Student: What are the two sequences?

Tutor: The target is a CBS domain-containing protein: MDIRDIMTKKIEYIDAEASVYDAIEKMVDKRIRSLLVRSKEEAGGMGVITVRDIAFRVIGTGGDPQKITVAEITSKPLICVQPDATLDLVLGLMQQSNVSRVFVCNEQKPCGVISIMDVVGGALIERARQGHGS

The starting design is an 87-residue minibinder: SEEEEDEAADKKNPTYKNSNQLAEYIILIIILIKLLIQQAKAAKGDPEKQKRIIRRIRRYGRFLKRLMKRYEEMKKEEMEAALGLNQ

This is the structural model for those sequences.
Amino acid sequence: MDIRDIMTKKIEYIDAEASVYDAIEKMVDKRIRSLLVRSKEEAGGMGVITVRDIAFRVIGTGGDPQKITVAEITSKPLICVQPDATLDLVLGLMQQSNVSRVFVCNEQKPCGVISIMDVVGGALIERARQGHGS
Amino acid sequence: SEEEEDEAADKKNPTYKNSNQLAEYIILIIILIKLLIQQAKAAKGDPEKQKRIIRRIRRYGRFLKRLMKRYEEMKKEEMEAALGLNQ
Repeated sequence: MDIRDIMTKKIEYIDAEASVYDAIEKMVDKRIRSLLVRSKEEAGGMGVITVRDIAFRVIGTGGDPQKITVAEITSKPLICVQPDATLDLVLGLMQQSNVSRVFVCNEQKPCGVISIMDVVGGALIERARQGHGS
Repeated sequence: SEEEEDEAADKKNPTYKNSNQLAEYIILIIILIKLLIQQAKAAKGDPEKQKRIIRRIRRYGRFLKRLMKRYEEMKKEEMEAALGLNQ
């Protein structure tokens, strides 16, 4: 199983100074589930904000998305793998770093994102194919 | 219309490969609708603003309904594949 086949290739960005409300609108408009967070001060150290972060850290705490900045709930550092990384490496890194998603970076430029749920979903489909194929 | 554009974009370039990805996006839309409902209540004294917000709620509500239907279809397909029921 090639991680390039199971990763989500659509990458969108948001400024760290933007509101969480702006992040929600951008995710809905662009039909994506996470955004890379840019900061003027962060040399090579982008972060990520996800639907889960918004749900648990803003909505679930009674916070106001219009008044909370993306910076306040950004997860750092961004965990990257090379595009030719094996699935085993990706899963090991998720476990070791206690993250549920990693980014695929080509020469330090993000080109995809892969979540543990994408890996599980892909593995179930692959098992179904092998169980039938022969 | 904007709704027709949304439907066309979904059919041309589906952005959800499995039901888990779609479920995360559905959650996000539910969150946005809830926030818009709060804004509509807060705009009670401004009928034109409230009308614009309610129009957005209705648009996202129709979009959500289509996505929920798609989600159920994907779940059924995935369950059938996992149990070996597809031919």

Every structure and outcome here is a computational prediction of binding, and none comes from an assay.

Student: What is the site like?

Tutor: The binder's second helix lies across a largely hydrophobic target patch that includes Tyr21, Ile24, Met27, Val28, Val51 and Ile59. Around it are the target's charged Glu25, Arg31, Arg33, Arg101 and Asp118. The binder's first and third helices reach the edges.

Student: What happens with Tyr60Gln, in the binder's third helix?

Tutor: It ranks lower. The binder's Tyr60 rests against target Val28, whereas Gln60 finds no lasting partner, and binder Tyr25 loses its packing there too. A ring probably covers this nonpolar spot better than an amide.

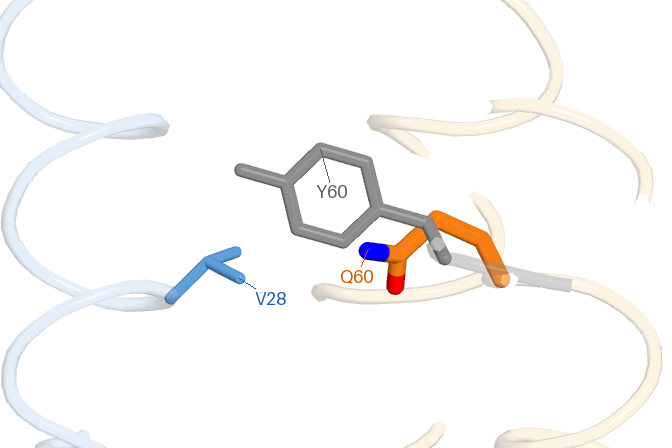
Tyr60Gln beside target Val28, with the old side chain gray, the new one orange and target residues blue. These views use one predicted model apiece and draw its polar contacts as dashes; the text goes by what most predictions agree on, which may be fewer bonds.

Student: And Tyr25Leu + Leu36Thr, both in the second helix?

Tutor: The calculation disfavors the pair. Binder Tyr25 lies against target Val28 and Arg31 and hydrogen-bonds to the Val28 backbone. Leucine, lacking the hydroxyl, keeps only the Arg31 contact. Position 36 grazes target Tyr21 either way, so Tyr25Leu is the likelier cause, though it isn't isolated.

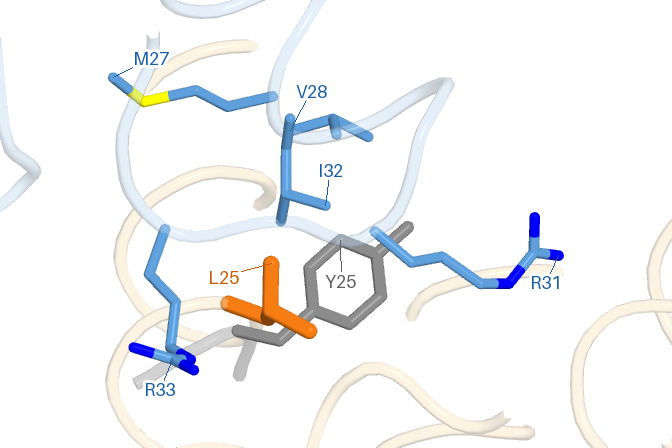
Tyr25Leu with target Val28, Arg31 and their neighbors.

Student: How does Gln21Asp + Arg58Lys, in the second and third helices, fare?

Tutor: It ranks about level with the parent sequence, which stays. Binder Gln21 leans on target Arg33 and hydrogen-bonds to Asp118. Aspartate forms a salt bridge with Arg33 but puts a negative charge near Asp118, so the effects may cancel. Neither residue at binder position 58 engages the target.

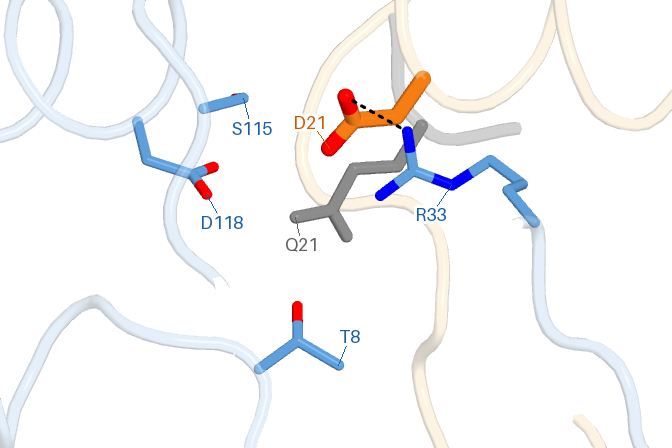
Gln21Asp with target Arg33 and Asp118.

Student: What about Gln21Met?

Tutor: That ranks lower. Methionine still lies against target Arg33 but gives up the hydrogen bond to Asp118. Binder Thr15 and Tyr25 gain contacts, yet this charged corner seems to prefer a polar partner.

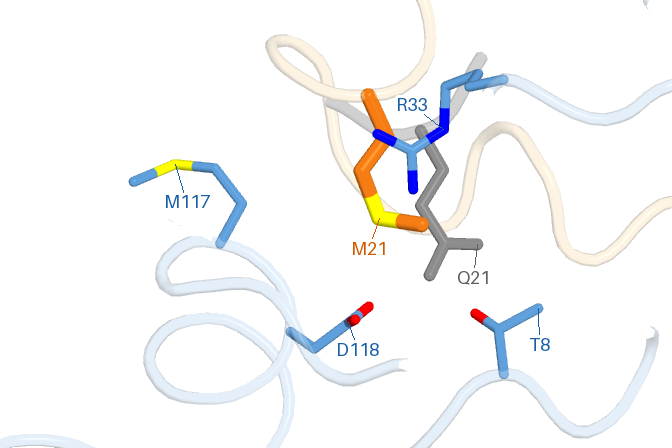
Gln21Met with target Arg33, Met117 and Asp118.

Student: Asp10Glu + Leu36His, in the first and second helices?

Tutor: The pair is strongly disfavored. Binder Asp10 has a salt bridge with target Arg31, which the longer glutamate only brushes, despite carrying the same charge. His36 adds a hydrogen bond to target Tyr21. These contacts don't readily explain so large a drop, and either change could be responsible.

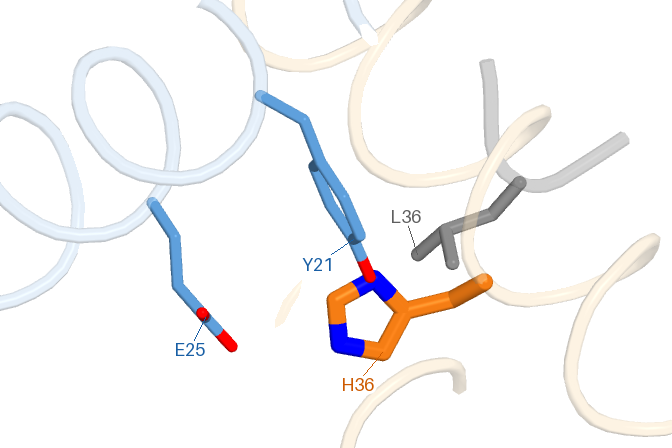
Leu36His with target Tyr21 and Glu25.

Student: What does Gln21Asn + Leu32Arg do?

Tutor: It ranks far lower, and the prediction settles on no reliable binding position. In the parent sequence, Leu32 nestles among target Tyr21, Ile24 and Val28. Burying a charge there is plausibly costly, but shortening binder Gln21 could also contribute.

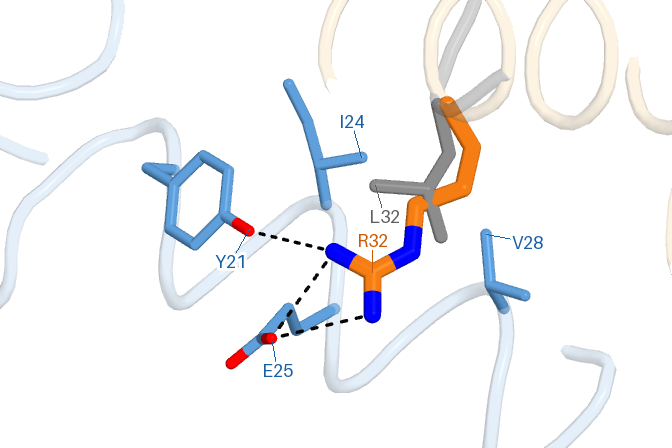
Leu32Arg with target Tyr21, Ile24, Glu25 and Val28.

Student: And Tyr16Trp, in the loop before the second helix?

Tutor: The calculation favors it, so it joins the parent sequence. Binder Tyr16 only skims target Arg31, while tryptophan settles against it. A broad indole ring suits arginine's flat, charged end, which may outweigh the accompanying loss of binder Asp10's salt bridge to Arg31.

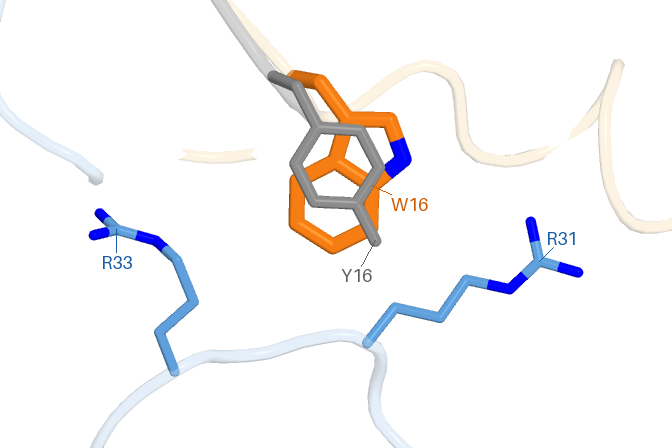
Tyr16Trp with target Arg31 and Arg33.

Student: What comes of Glu48Lys, in the third helix?

Tutor: The ranking hardly moves, and the change is not kept. Neither side chain holds a contact with the target. Elsewhere, binder Lys17 gains a hydrogen bond to the backbone of target Asp5, without evident benefit.

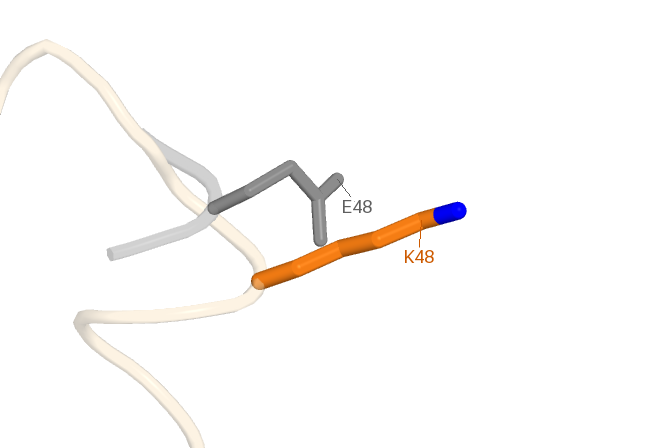
Glu48Lys, with no target residue close enough to draw.

Student: Ile27Val + Leu28Tyr, midway along the second helix?

Tutor: Together they rank far lower, with no dependable placement on the target. In the parent sequence, Ile27 touches target Val51, and Leu28 fits among target Ile24, Met27, Val28 and Val51. Tyrosine may be too bulky and polar for that pocket, although the smaller Val27 could share the blame.

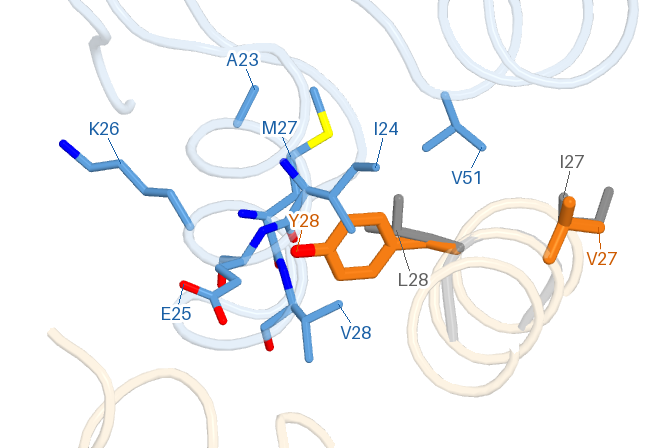
Ile27Val + Leu28Tyr laid onto the earlier design's pose, with target Ile24, Met27, Val28 and Val51.

Student: How about Ala9Asn, in the first helix?

Tutor: The calculation is indifferent, so the parent sequence stands. Neither alanine nor asparagine makes a lasting contact with the target.

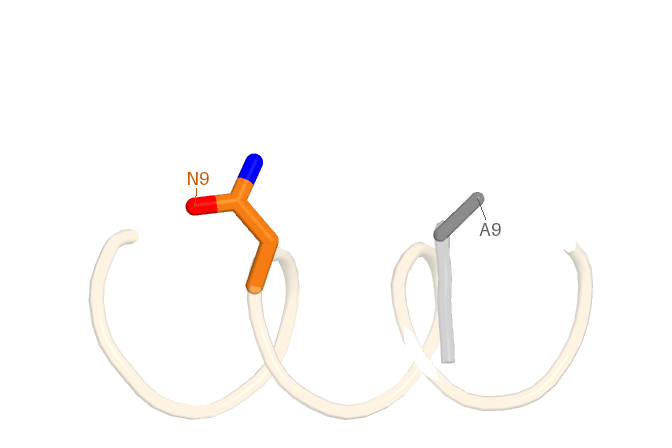
Ala9Asn, with the old binder laid onto the new pose and no target residue close enough to draw.

Student: What about Asn18Glu + Tyr25Trp, in the loop and second helix?

Tutor: This pair is disfavored. Binder position 18 loses its faint touch on target Asp118. Trp25 spreads over target Met27, Val28, Arg31, Ile32, Arg33 and Val51, but lacks tyrosine's backbone hydrogen bond. The binder shifts, gaining hydrophobic contacts while its Trp16, Asn20 and Gln21 lose their links to target Arg31, Met117 and Asp118, respectively. The larger ring may force that shift, though Glu18 could play a part.

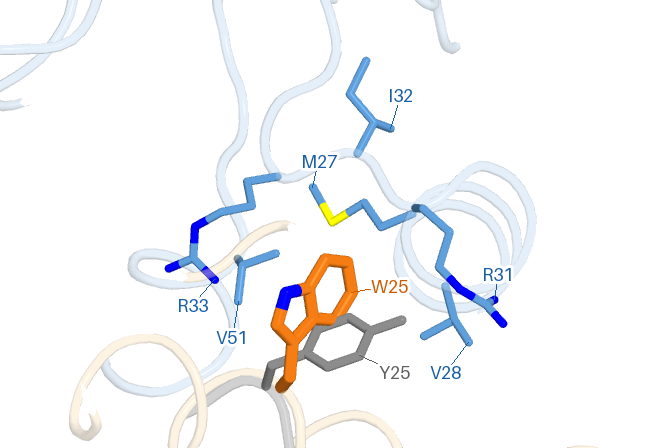
Tyr25Trp with target Met27, Val28, Arg31, Ile32, Arg33 and Val51, the old binder laid onto the new pose.

Student: And Gln21Arg?

Tutor: It ranks far lower. Arginine replaces the hydrogen bond to target Asp118 with a salt bridge, but brings positive charge beside target Arg33. Binder Glu24 also loses its packing against Arg33 and its salt bridge to target Arg101. Repulsion and that disturbed network probably cost more than the new bridge provides.

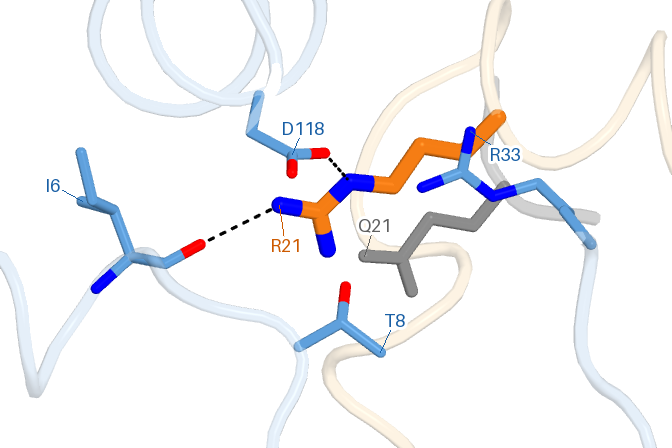
Gln21Arg with target Arg33 and Asp118.

Student: What does Leu28Val do?

Tutor: The calculation disfavors it. Where leucine reaches target Ile24, Met27, Val28 and Val51, the shorter valine meets only Ile24 and Ile54. The binder shifts, and although its Thr15 gains contacts, its Trp16, Asn20 and Gln21 lose some. Valine seems too small to fill the pocket and hold the helix in position.

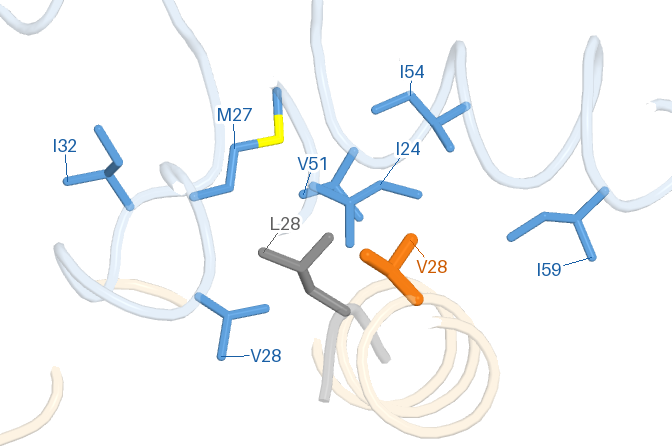
Leu28Val with target Ile24, Met27, Val28, Val51 and Ile54.

Student: How does Thr15Ala, in the loop, compare?

Tutor: It ranks below the parent sequence. Alanine sits against target Arg31, which threonine only grazes, and binder Asp10 recovers its salt bridge. However, binder Trp16 loses its contact with Arg31, again suggesting that the ring is the more valuable partner.

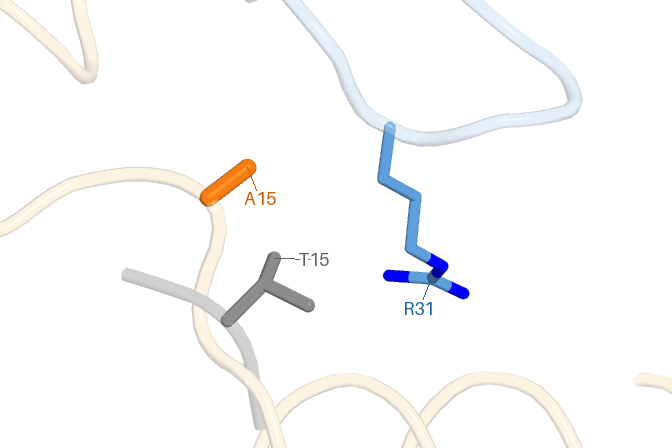
Thr15Ala beside target Arg31.

Student: And Thr15Gly + Gln21Asp?

Tutor: The combination is disfavored. Gly15 just brushes target Arg31 and Arg33, and Asp21 again trades the Asp118 hydrogen bond for a salt bridge with Arg33. Binder Lys17 gains bonds to target Thr8 and Asp118, while binder Asn20 leaves target Met117. Since Asp21 was tolerated in an earlier pairing, glycine loosening the loop is a plausible but unproven cause.

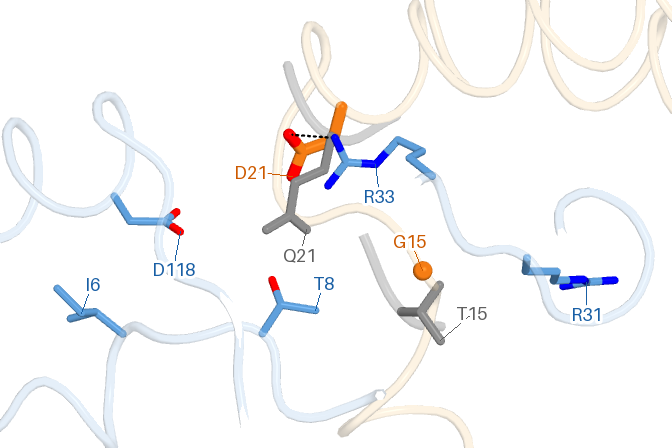
Thr15Gly + Gln21Asp with target Arg31, Arg33 and Asp118.

Student: What about Ala81Ile, late in the third helix?

Tutor: Its rank is essentially unchanged, and it is not adopted. Alanine has a marginal contact with target Ala128, and isoleucine keeps none, so its extra hydrophobic surface goes unused.

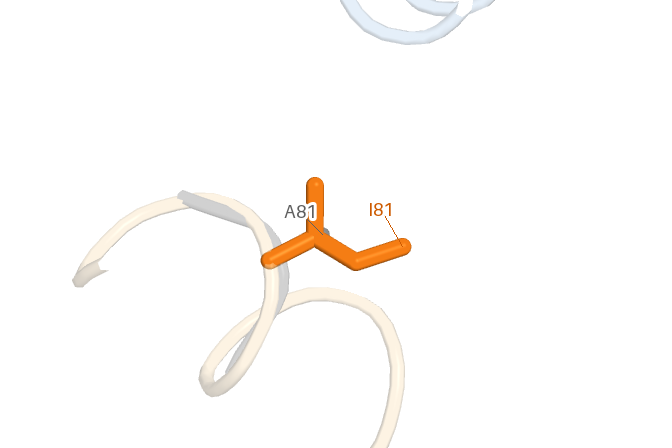
Ala81Ile, with the old binder laid onto the new pose and no target residue close enough to draw.

Student: Leu32Phe + Glu72Lys, in the second and third helices?

Tutor: The pair ranks higher, and both changes enter the parent sequence. Phe32 keeps leucine's contacts with target Tyr21, Ile24 and Val28 and extends to Glu25. Binder position 72 stays clear of the target. Fuller coverage by the ring is the likelier explanation, though the charge reversal might help indirectly.

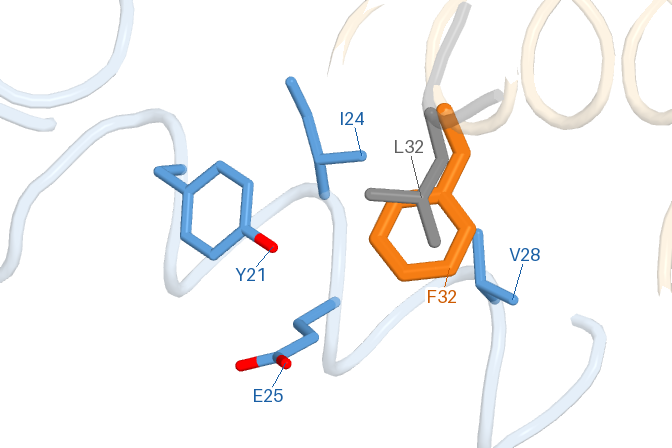
Leu32Phe with target Tyr21, Ile24, Glu25 and Val28.

Student: What happens with Leu36Trp?

Tutor: It ranks lower. Tryptophan hydrogen-bonds to target Tyr21, which leucine only skims, but binder Arg56 loses its salt bridge to target Glu25. The bulky ring may crowd that pair. As in the trial containing His36, a new bond to Tyr21 comes without an overall gain.

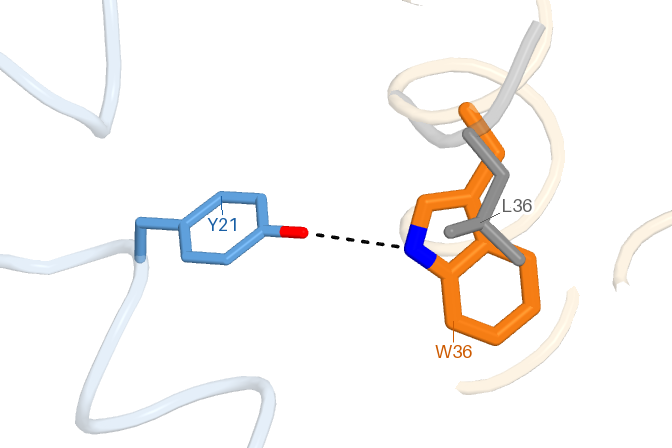
Leu36Trp beside target Tyr21.

Student: And Asn20Gly, at the start of the second helix?

Tutor: The calculation rates it about the same, so Asn20 stays. Glycine gives up the contact with target Met117, and binder Gln21 loses its packing against target Asp118. Those particular contacts appear to contribute little.

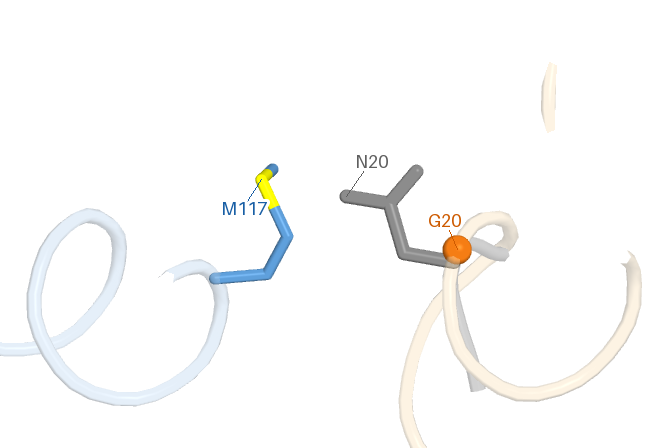
Asn20Gly beside target Met117.

Student: Which design comes out best overall?

Tutor: The one carrying Tyr16Trp + Leu32Phe + Glu72Lys, which ranks far higher than the start and has a confidently predicted interface: SEEEEDEAADKKNPTWKNSNQLAEYIILIIIFIKLLIQQAKAAKGDPEKQKRIIRRIRRYGRFLKRLMKRYKEMKKEEMEAALGLNQ

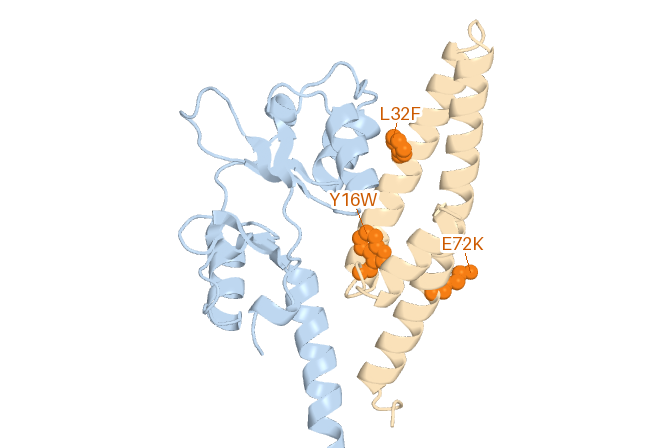
The final complex, with the target pale blue, the binder pale orange and side chains that differ from the start as orange spheres.

Student: What does this target want from a binder?

Tutor: The predictions favor a closely fitted hydrophobic center. On the binder, that means leucine at 28 for the pocket around target Met27 and Val51, and probably phenylalanine at 32 against target Tyr21 and Ile24. Tyrosines at binder positions 25 and 60 cover target Val28, the first also bonding to its backbone.

At the rim, they favor tryptophan at binder position 16 against target Arg31, with Thr15 retained beside it. Binder position 21 suits glutamine, which bonds to target Asp118. The better designs also preserve the salt bridges from binder Glu24 to target Arg33 and Arg101, and from binder Arg56 to target Glu25.

On the binder, the predictions argue against arginine or methionine at 21, shrinking Leu28, replacing Tyr60 with glutamine and putting tryptophan at 36. Paired changes also cast doubt on a charge at 32, tyrosine at 28 and replacements for Tyr25. The changes at binder positions 9, 20, 48 and 81 make little predicted difference.